# Swapping residues on a nanobody against the S4 domain protein YaaA

Target, S4 domain-containing protein YaaA from Fusobacterium (possibly one domain of it): MKEIEKIKISTDFIKLDQFLKWVAVCDSGSEAKDIIISNKVKVNDEIEIRRGRKLYPEYKIEVFNRIFIIE

Starting design, a nanobody: QVQLQESGGGLVQPGGSLRLSCAASGSTSSIYSMGWYRQVPGKERELVATITRSGNADFADSARGRFTISRGNAKNTVYLQMNNLKPEDTAVYYCWSYSRSSSEGPTWGQGTQVTVSS

A model of the two together, with the target as the first chain:
Amino acid sequence: MKEIEKIKISTDFIKLDQFLKWVAVCDSGSEAKDIIISNKVKVNDEIEIRRGRKLYPEYKIEVFNRIFIIE
Amino acid sequence: QVQLQESGGGLVQPGGSLRLSCAASGSTSSIYSMGWYRQVPGKERELVATITRSGNADFADSARGRFTISRGNAKNTVYLQMNNLKPEDTAVYYCWSYSRSSSEGPTWGQGTQVTVSS
């Protein structure tokens, strides 16, 4: 059972590539893009390939055995 | 397996500084990133600062400009320098580490208490 990491945001949303950098899944936006387009990321249980996907409160993100919920 | 040991917490007056340390031991060569969460009693944990293997750092808006994070790769240690501390920084601070190869997600420390009070 993987622990869910709850991630608080101070804005209305955060873009998926920005999010992956913030939680230190990757080093850069370019690396975030590569991970995303390689079908490694789920948003709300569906594969997401758009690096600019907006993530709103209560969204679930799953990547590399980490599970996040936006707050 | 990775084990994490936090230190450096304590009581400090508003405006003061503290330096937290987190030492990793065990299978540390697989660690990709490290960072700090904090938790105020009765609230969910809040991500405060992250640092990647390459040294790229980022911070929560509440910490930006006041906190810095660094990583001694040879020592497998991460440091959180907290300056200009405020009462709202009072929390238990948890170190975490993340390896992409781990099937279990991040590893967490036991926490160190930071109290900012006059």

Numbering runs sequentially along each chain as shown, so it won't match the usual antibody schemes.

## The site

S4 domains are best known as small RNA-binding folds. The patch in play here centers on the target's helical Lys21, Trp22 and Val23 and the loop that follows, Ala24 to Asp27, with Glu31 further along. Beside it lie a strand carrying Glu5, Lys6 and Ile7, and the stretch Phe64, Asn65 and Arg66. It is a mixed surface: some greasy area, exposed backbone, and charges of both signs.

In the starting design, CDR1 and CDR2 covered the helix and loop, while CDR3 reached Phe64 to Arg66 as well as Val25 and Glu31. The binder's framework added Arg45 to target Glu3, Glu44 to target Lys6, and Leu47 against Ile7, Trp22 and Val23.

The structures and the binding changes below all come from a computational model; none of them was measured in a lab. Each design was built on the running best and compared with it.

## 1. p.Thr52Asn/p.Asp58Gly

Both residues sit in CDR2. Thr52 packed against the target's Ala24 and Asp27 and hydrogen-bonded to Asp27; Asp58 lay against Trp22. With both swaps made, the predicted effect was negative, so the starting design remained the running best. Asn52 kept the Asp27 hydrogen bond but lost Ala24, and Gly58 had little left to offer Trp22. The likely reason is lost side-chain contact, though the pair can't be split.

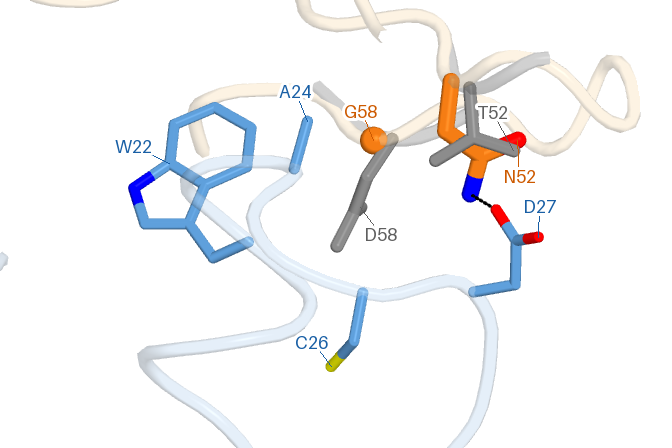
Close-up of p.Thr52Asn/p.Asp58Gly, old side chains gray, new ones orange, with target residues Trp22, Ala24, Cys26 and Asp27 in blue. Throughout, dashed lines are the polar contacts of just the one model drawn; the discussion ignores those that don't recur across predictions.

## 2. p.Ser33Phe/p.Arg53Tyr

Ser33, in CDR1, packed on the target's Ala24 and used its side chain to hydrogen-bond to that residue's backbone. Arg53, in CDR2, had no steady contact. This design ranked far lower, and the running best stayed put. The model gave no placement of the variant worth trusting, so there are no new contacts to read. One inference is that bulky Phe33 did not suit a spot where a small polar residue had fitted, but Tyr53 changed too.

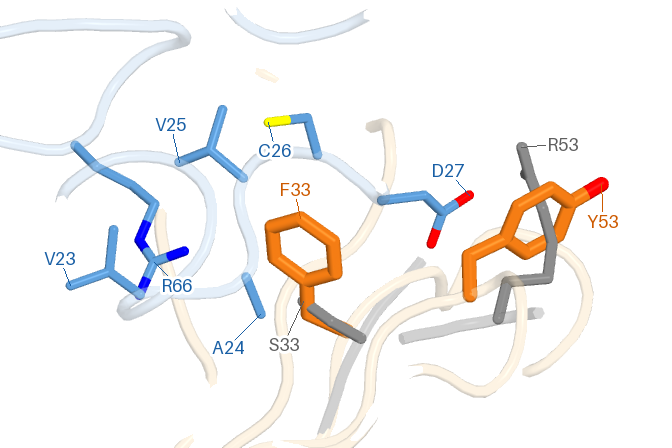
Close-up of p.Ser33Phe/p.Arg53Tyr, the variant laid onto the earlier design's pose, with target residues Val23 to Asp27 and Arg66.

## 3. p.Gly105Lys

Gly105, in CDR3, only grazed the target's Asn65. The lysine design was less likely to bind, by the model, and was not carried forward. Lys105 made no more of Asn65 than glycine had, while the binder's Tyr98 picked up packing on Phe64. Nothing in these contacts explains the drop.

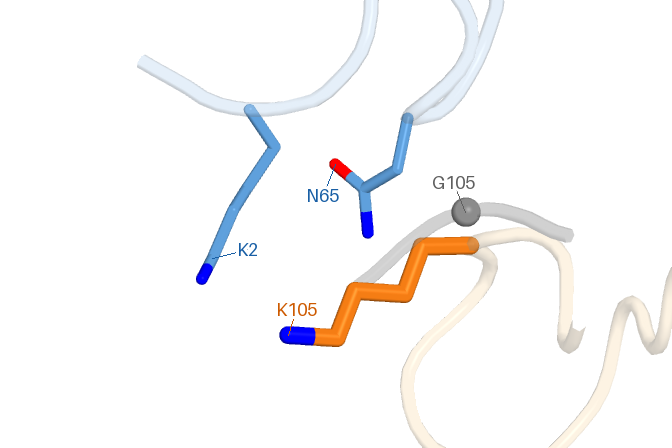
Close-up of p.Gly105Lys with target residues Lys2 and Asn65.

## 4. p.Phe59Tyr/p.Ser103Ala

These were two edge positions. Phe59 in CDR2 had slight contact with the target's Trp22, and Ser103 in CDR3 had slight contact with Lys2 and Asn65. Predicted affinity was essentially unchanged, and the running best was kept. Tyr59 and Ala103 touched the same residues just as lightly, and the binder's Trp108 gained packing on Glu3. Swaps at such marginal contacts would be expected to matter little.

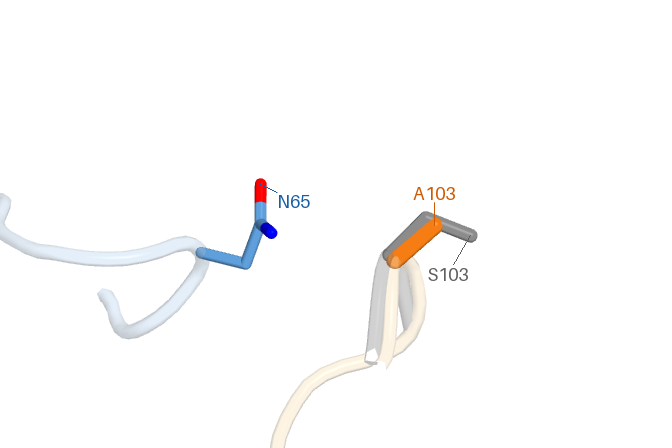
Close-up of p.Ser103Ala with target residue Asn65.

## 5. p.Arg100Met

Arg100 was a busy CDR3 residue: a salt bridge with the target's Glu31, a side-chain hydrogen bond to the backbone of Val25, and packing on Phe64. Methionine at this position was predicted to destabilize the complex, so arginine stayed. Met100 still packed on Phe64, but the salt bridge and hydrogen bond were gone, and the binder's Tyr32 also lost its hydrogen bond to Glu31. Since this was a single swap, the loss probably reflects methionine's lack of charge.

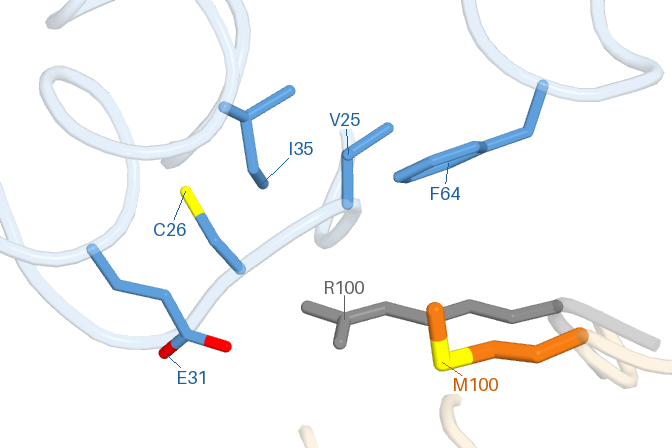
Close-up of p.Arg100Met with target residues Val25, Cys26, Glu31, Ile35 and Phe64.

## 6. p.Tyr32Phe/p.Ser54Asn

Tyr32, in CDR1, packed on the target's Val25 and Cys26 and hydrogen-bonded to Asp27, its backbone included, and to Glu31. Ser54, in CDR2, hydrogen-bonded to Asp27. The double swap ranked higher and became the running best. Phe32 kept the packing but gave up every hydrogen bond. Asn54 kept its bond to Asp27 and packed on it too, while the binder's Asn56 gained a hydrogen bond to the same residue. Better engagement of Asp27 may have outweighed what Tyr32 lost, but the two swaps weren't separated.

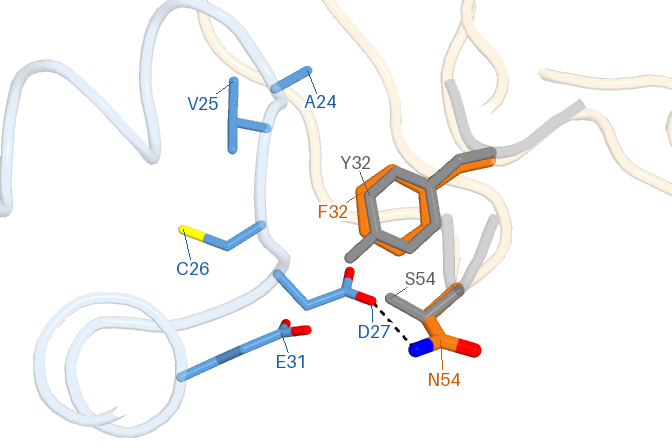
Close-up of p.Tyr32Phe/p.Ser54Asn with target residues Ala24 to Asp27 and Glu31.

## 7. p.Phe32Tyr/p.Thr52Val

This design put tyrosine back at position 32, where Phe32 now packed on the target's Val25 and Cys26. It also changed Thr52, which touched Ala24 and Asp27 and hydrogen-bonded to the latter. Predicted affinity was lower, and the running best held. Tyr32 recovered hydrogen bonds to Glu31 and the Asp27 backbone but no longer packed on Val25. Val52 kept its packing without the hydrogen bond, as a nonpolar side chain must. Asn56 also lost its bond to Asp27, so weaker contact with that residue is a plausible cause, shared between the swaps.

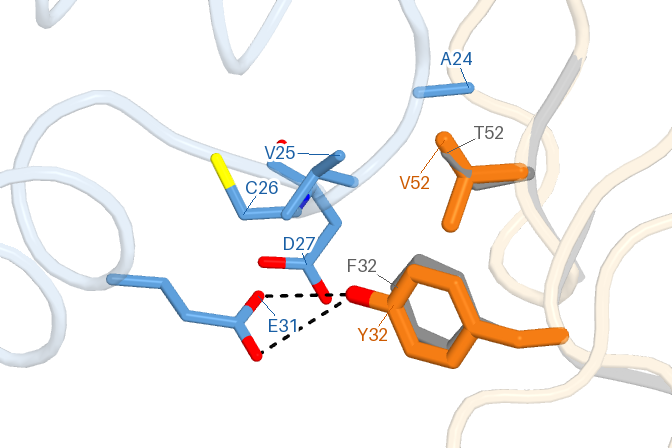
Close-up of p.Phe32Tyr/p.Thr52Val with target residues Ala24 to Asp27 and Glu31.

## 8. p.Asp58Phe/p.Ser103Arg

Asp58 packed on the target's Trp22, and Ser103 skimmed Lys2 and Asn65. The predicted effect of the pair was negative, and neither swap was kept. Phe58 actually touched more, packing on both Lys21 and Trp22, whereas Arg103 stayed marginal and the binder's Thr50 lost Val23. One possible reason is charge: the pair removed a negative side chain near Lys21 and added a positive one near Lys2.

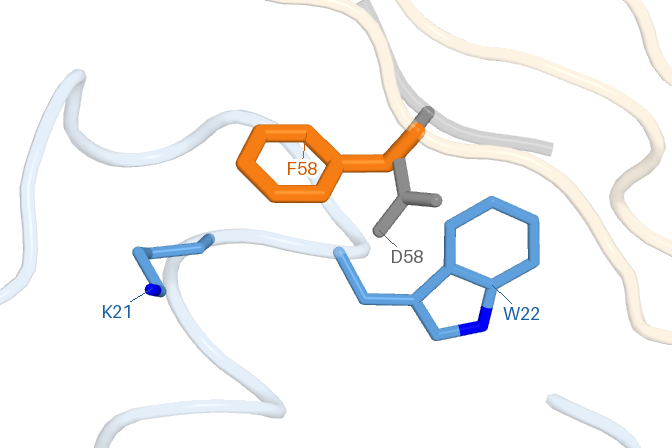
Close-up of p.Asp58Phe with target residues Lys21 and Trp22.

## 9. p.Asp58Thr/p.Tyr98Phe

Asp58 was changed again, this time alongside Tyr98, a CDR3 residue that packed on the target's Arg66 and hydrogen-bonded to the backbone of Phe64. The model ranked this design level with the running best, which was retained. Thr58 hydrogen-bonded to the Trp22 backbone and packed on Trp22. Phe98 lost the hydroxyl and its bond but packed on Val25, Phe64 and Arg66. Against that, the binder's Thr50 let go of Trp22 and Val23. Gains and losses seem to have roughly cancelled.

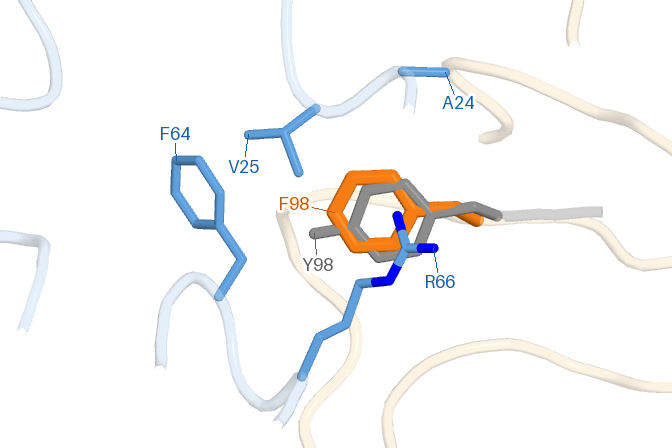
Close-up of p.Tyr98Phe with target residues Ala24, Val25, Phe64 and Arg66.

## 10. p.Ser33Phe/p.Arg100Gly

Here Ser33, bound to the Ala24 backbone, and Arg100, with its Glu31 salt bridge, Val25 backbone bond and Phe64 packing, were replaced together. The design was far less likely to bind, by the model, and the running best was unchanged. No reliable pose came out. Glycine has no side chain to replace arginine's contacts, which probably contributed, but Phe33 may have done as much harm.

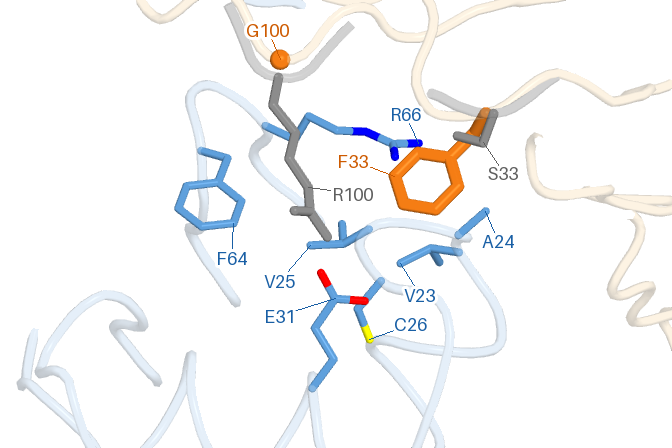
Close-up of p.Ser33Phe/p.Arg100Gly, the variant laid onto the earlier design's pose, with target residues Val23 to Cys26, Glu31, Phe64 and Arg66.

## 11. p.Phe32Leu/p.Ser102Leu

Phe32 packed on the target's Val25 and Cys26; Ser102, in CDR3, gave a backbone hydrogen bond to Asn65. Together the two leucines were predicted to destabilize the complex strongly, and both were dropped. Leu32 reached only Val25, and Leu102 merely brushed Asn65. Thr50 also lost Val23, and Asn56 its hydrogen bond to Asp27. Contact thinned across the site, with no way to say which leucine mattered more.

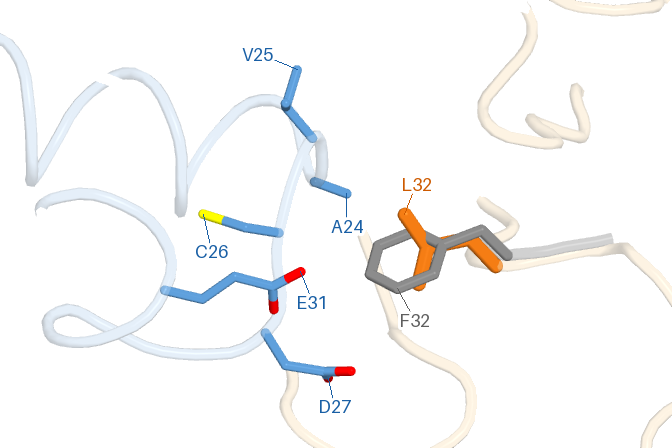
Close-up of p.Phe32Leu with target residues Ala24 to Asp27 and Glu31.

## 12. p.Thr50Ile/p.Gly105Ser

Thr50, in CDR2, hydrogen-bonded through its side chain to the target's Trp22 backbone and packed on Trp22, Val23 and Ala24. Gly105 had only faint contact with Asn65. The predicted effect was strongly negative, leaving the running best in place. The modelled pose was too uncertain to interpret. Isoleucine can't make threonine's hydrogen bond, a likely part of the problem, although Ser105 came with it.

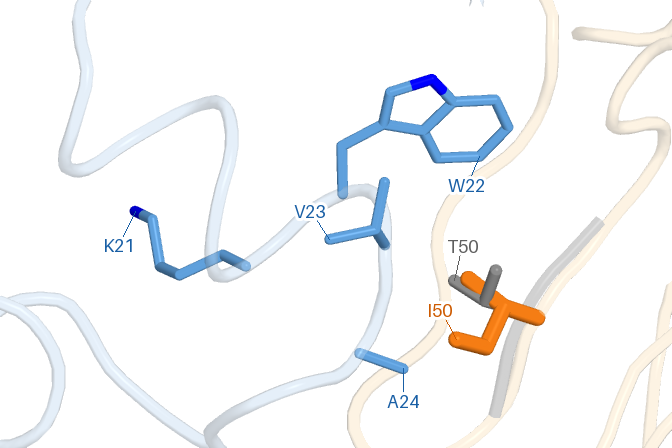
Close-up of p.Thr50Ile, the variant laid onto the earlier design's pose, with target residues Lys21 to Ala24.

## 13. p.Phe32Met

This swap tested position 32 alone, replacing the phenylalanine that sat on the target's Val25 and Cys26. The methionine design ranked lower, so Phe32 stayed. Met32 still packed on both residues, but two binder neighbors slipped: Ser33 lost its packing on Ala24, and Thr50 lost Val23. The flat aromatic ring may simply suit this spot better than a flexible chain.

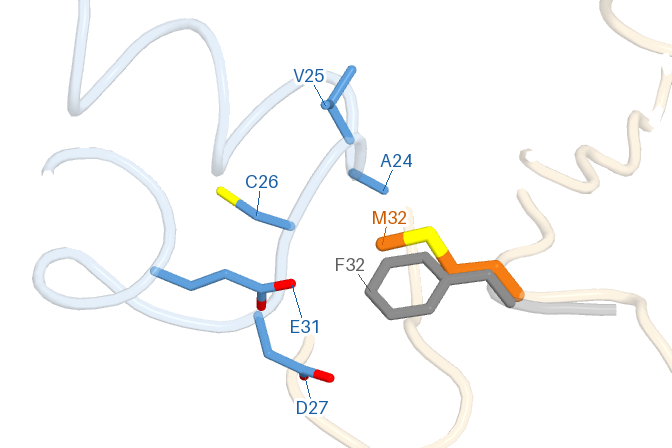
Close-up of p.Phe32Met with target residues Ala24 to Asp27 and Glu31.

## 14. p.Phe32Ile

Isoleucine went into the same place, against the same Val25 and Cys26 contacts. By the model it was less likely to bind, and the running best was again kept. Ile32 had only weak contact with Ala24 and Val25. Thr50 lost Val23, while the binder's Pro106 gained packing on Glu5. A smaller, non-aromatic side chain probably covered too little of the loop.

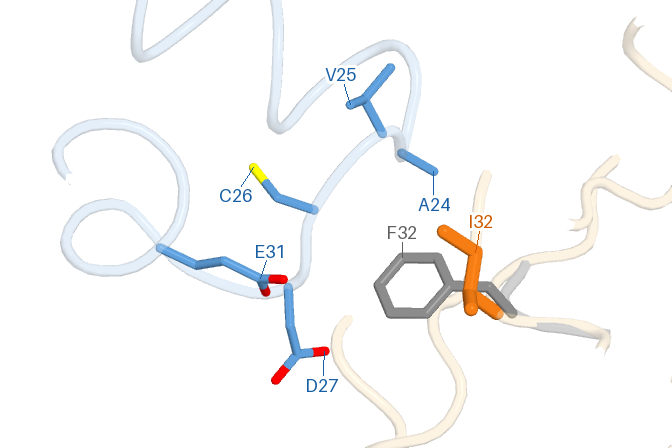
Close-up of p.Phe32Ile with target residues Ala24 to Asp27 and Glu31.

## 15. p.Gly105Ile

Gly105 still did little beyond grazing the target's Asn65. Putting isoleucine there lowered the predicted affinity, and glycine was retained. Ile105 did find a new partner, packing on Lys2, but Thr50 lost its contact with Val23. The added contact evidently didn't pay in the model, and the contacts don't show why.

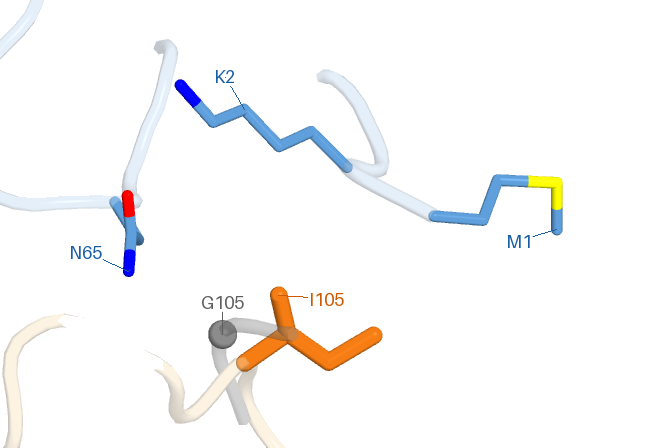
Close-up of p.Gly105Ile with target residues Met1, Lys2 and Asn65.

## 16. p.Ser33Leu/p.Arg100Asn

Ser33 and Arg100 were again changed as a pair, with the same Ala24, Val25, Glu31 and Phe64 contacts at stake. This design ranked far below the running best, which stood. Once more the model offered no dependable pose. Asparagine is polar but uncharged, so it can't form arginine's salt bridge with Glu31; that may be part of the cause, with Leu33 equally under suspicion.

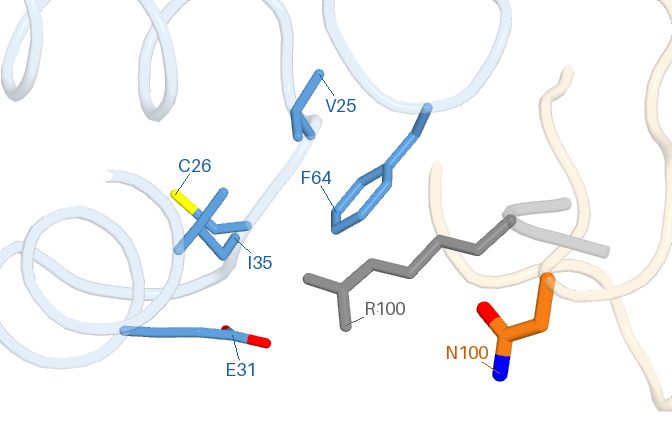
Close-up of p.Arg100Asn, the variant laid onto the earlier design's pose, with target residues Val25, Cys26, Glu31, Ile35 and Phe64.

## 17. p.Ser102Gly/p.Pro106Leu

Both positions are in CDR3. Ser102 made a backbone hydrogen bond to the target's Asn65, and Pro106 packed on Arg66. The pair was predicted to stabilize the complex and became the running best. Gly102 was left with only light contact with Asn65, but Leu106 packed on Glu5 as well as Arg66. Leucine's larger nonpolar surface may account for the gain, though glycine's share is unknown.

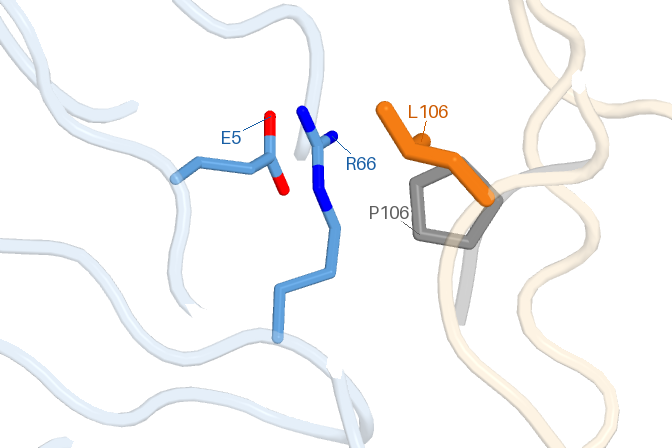
Close-up of p.Pro106Leu with target residues Glu5 and Arg66.

## 18. p.Asp58Glu

Asp58 was still packing on the target's Trp22, with no salt bridge to nearby Lys21. Glutamate ranked higher, and this design became the running best. Glu58 kept Trp22 and formed a salt bridge with Lys21, while the binder's Tyr98 gained packing on Val25. As a lone swap, it can take the credit: the longer side chain, with the same negative charge, probably reached the lysine.

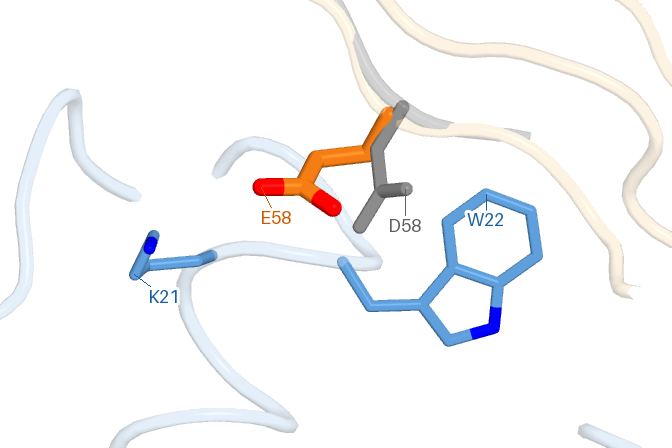
Close-up of p.Asp58Glu with target residues Lys21 and Trp22.

## The final design

That last design was the overall best, predicted to bind far better than the starting one. It carries p.Tyr32Phe, p.Ser54Asn, p.Asp58Glu, p.Ser102Gly and p.Pro106Leu.

Final design: QVQLQESGGGLVQPGGSLRLSCAASGSTSSIFSMGWYRQVPGKERELVATITRNGNAEFADSARGRFTISRGNAKNTVYLQMNNLKPEDTAVYYCWSYSRSGSEGLTWGQGTQVTVSS

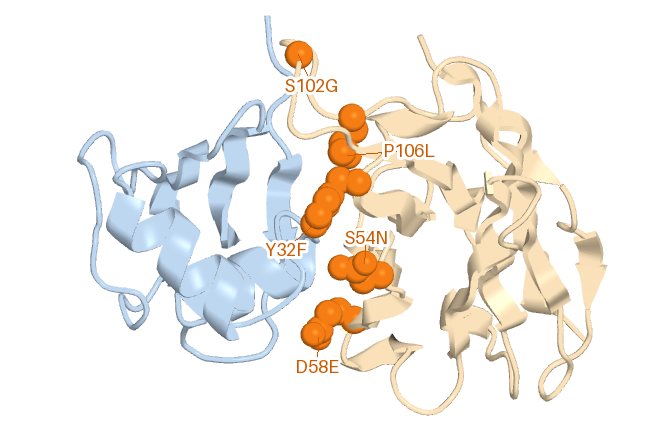
The whole final complex, target pale blue and binder pale orange, with the side chains that differ from the start as orange spheres.

## What this target wants from a binder

The predictions favor an aromatic at binder position 32, over the target's Val25 and Cys26. Phenylalanine did best; methionine and isoleucine each ranked lower alone. Tyrosine's case is less clear, because it was only ever compared alongside another change.

Position 100 wants arginine, for Glu31 and the Val25 backbone. Losing its charge cost predicted affinity even in the single methionine swap. Position 58 favors glutamate, which pairs with Lys21 while resting on Trp22.

Around Asp27, polar CDR2 side chains look useful: Thr52, Asn54 and Asn56 all hydrogen-bond to it in the final model. Small, polar Ser33 and Thr50 are best left alone. Bulky or greasy replacements there went with the steepest predicted losses, though always beside a second swap.

In CDR3, leucine at 106 looks favorable over Glu5 and Arg66, with the caveat that it arrived together with Gly102. Position 105 is best kept as glycine, since lysine and isoleucine each hurt the prediction alone. The framework contacts, Arg45 to Glu3, Glu44 to Lys6, and Leu47 on Ile7, Trp22 and Val23, persisted throughout but were never tested by a swap.

The broader lesson is that more contact did not always mean a better prediction. What the model favored was matched charge, an aromatic on the loop, and small polar residues where the target's backbone is exposed.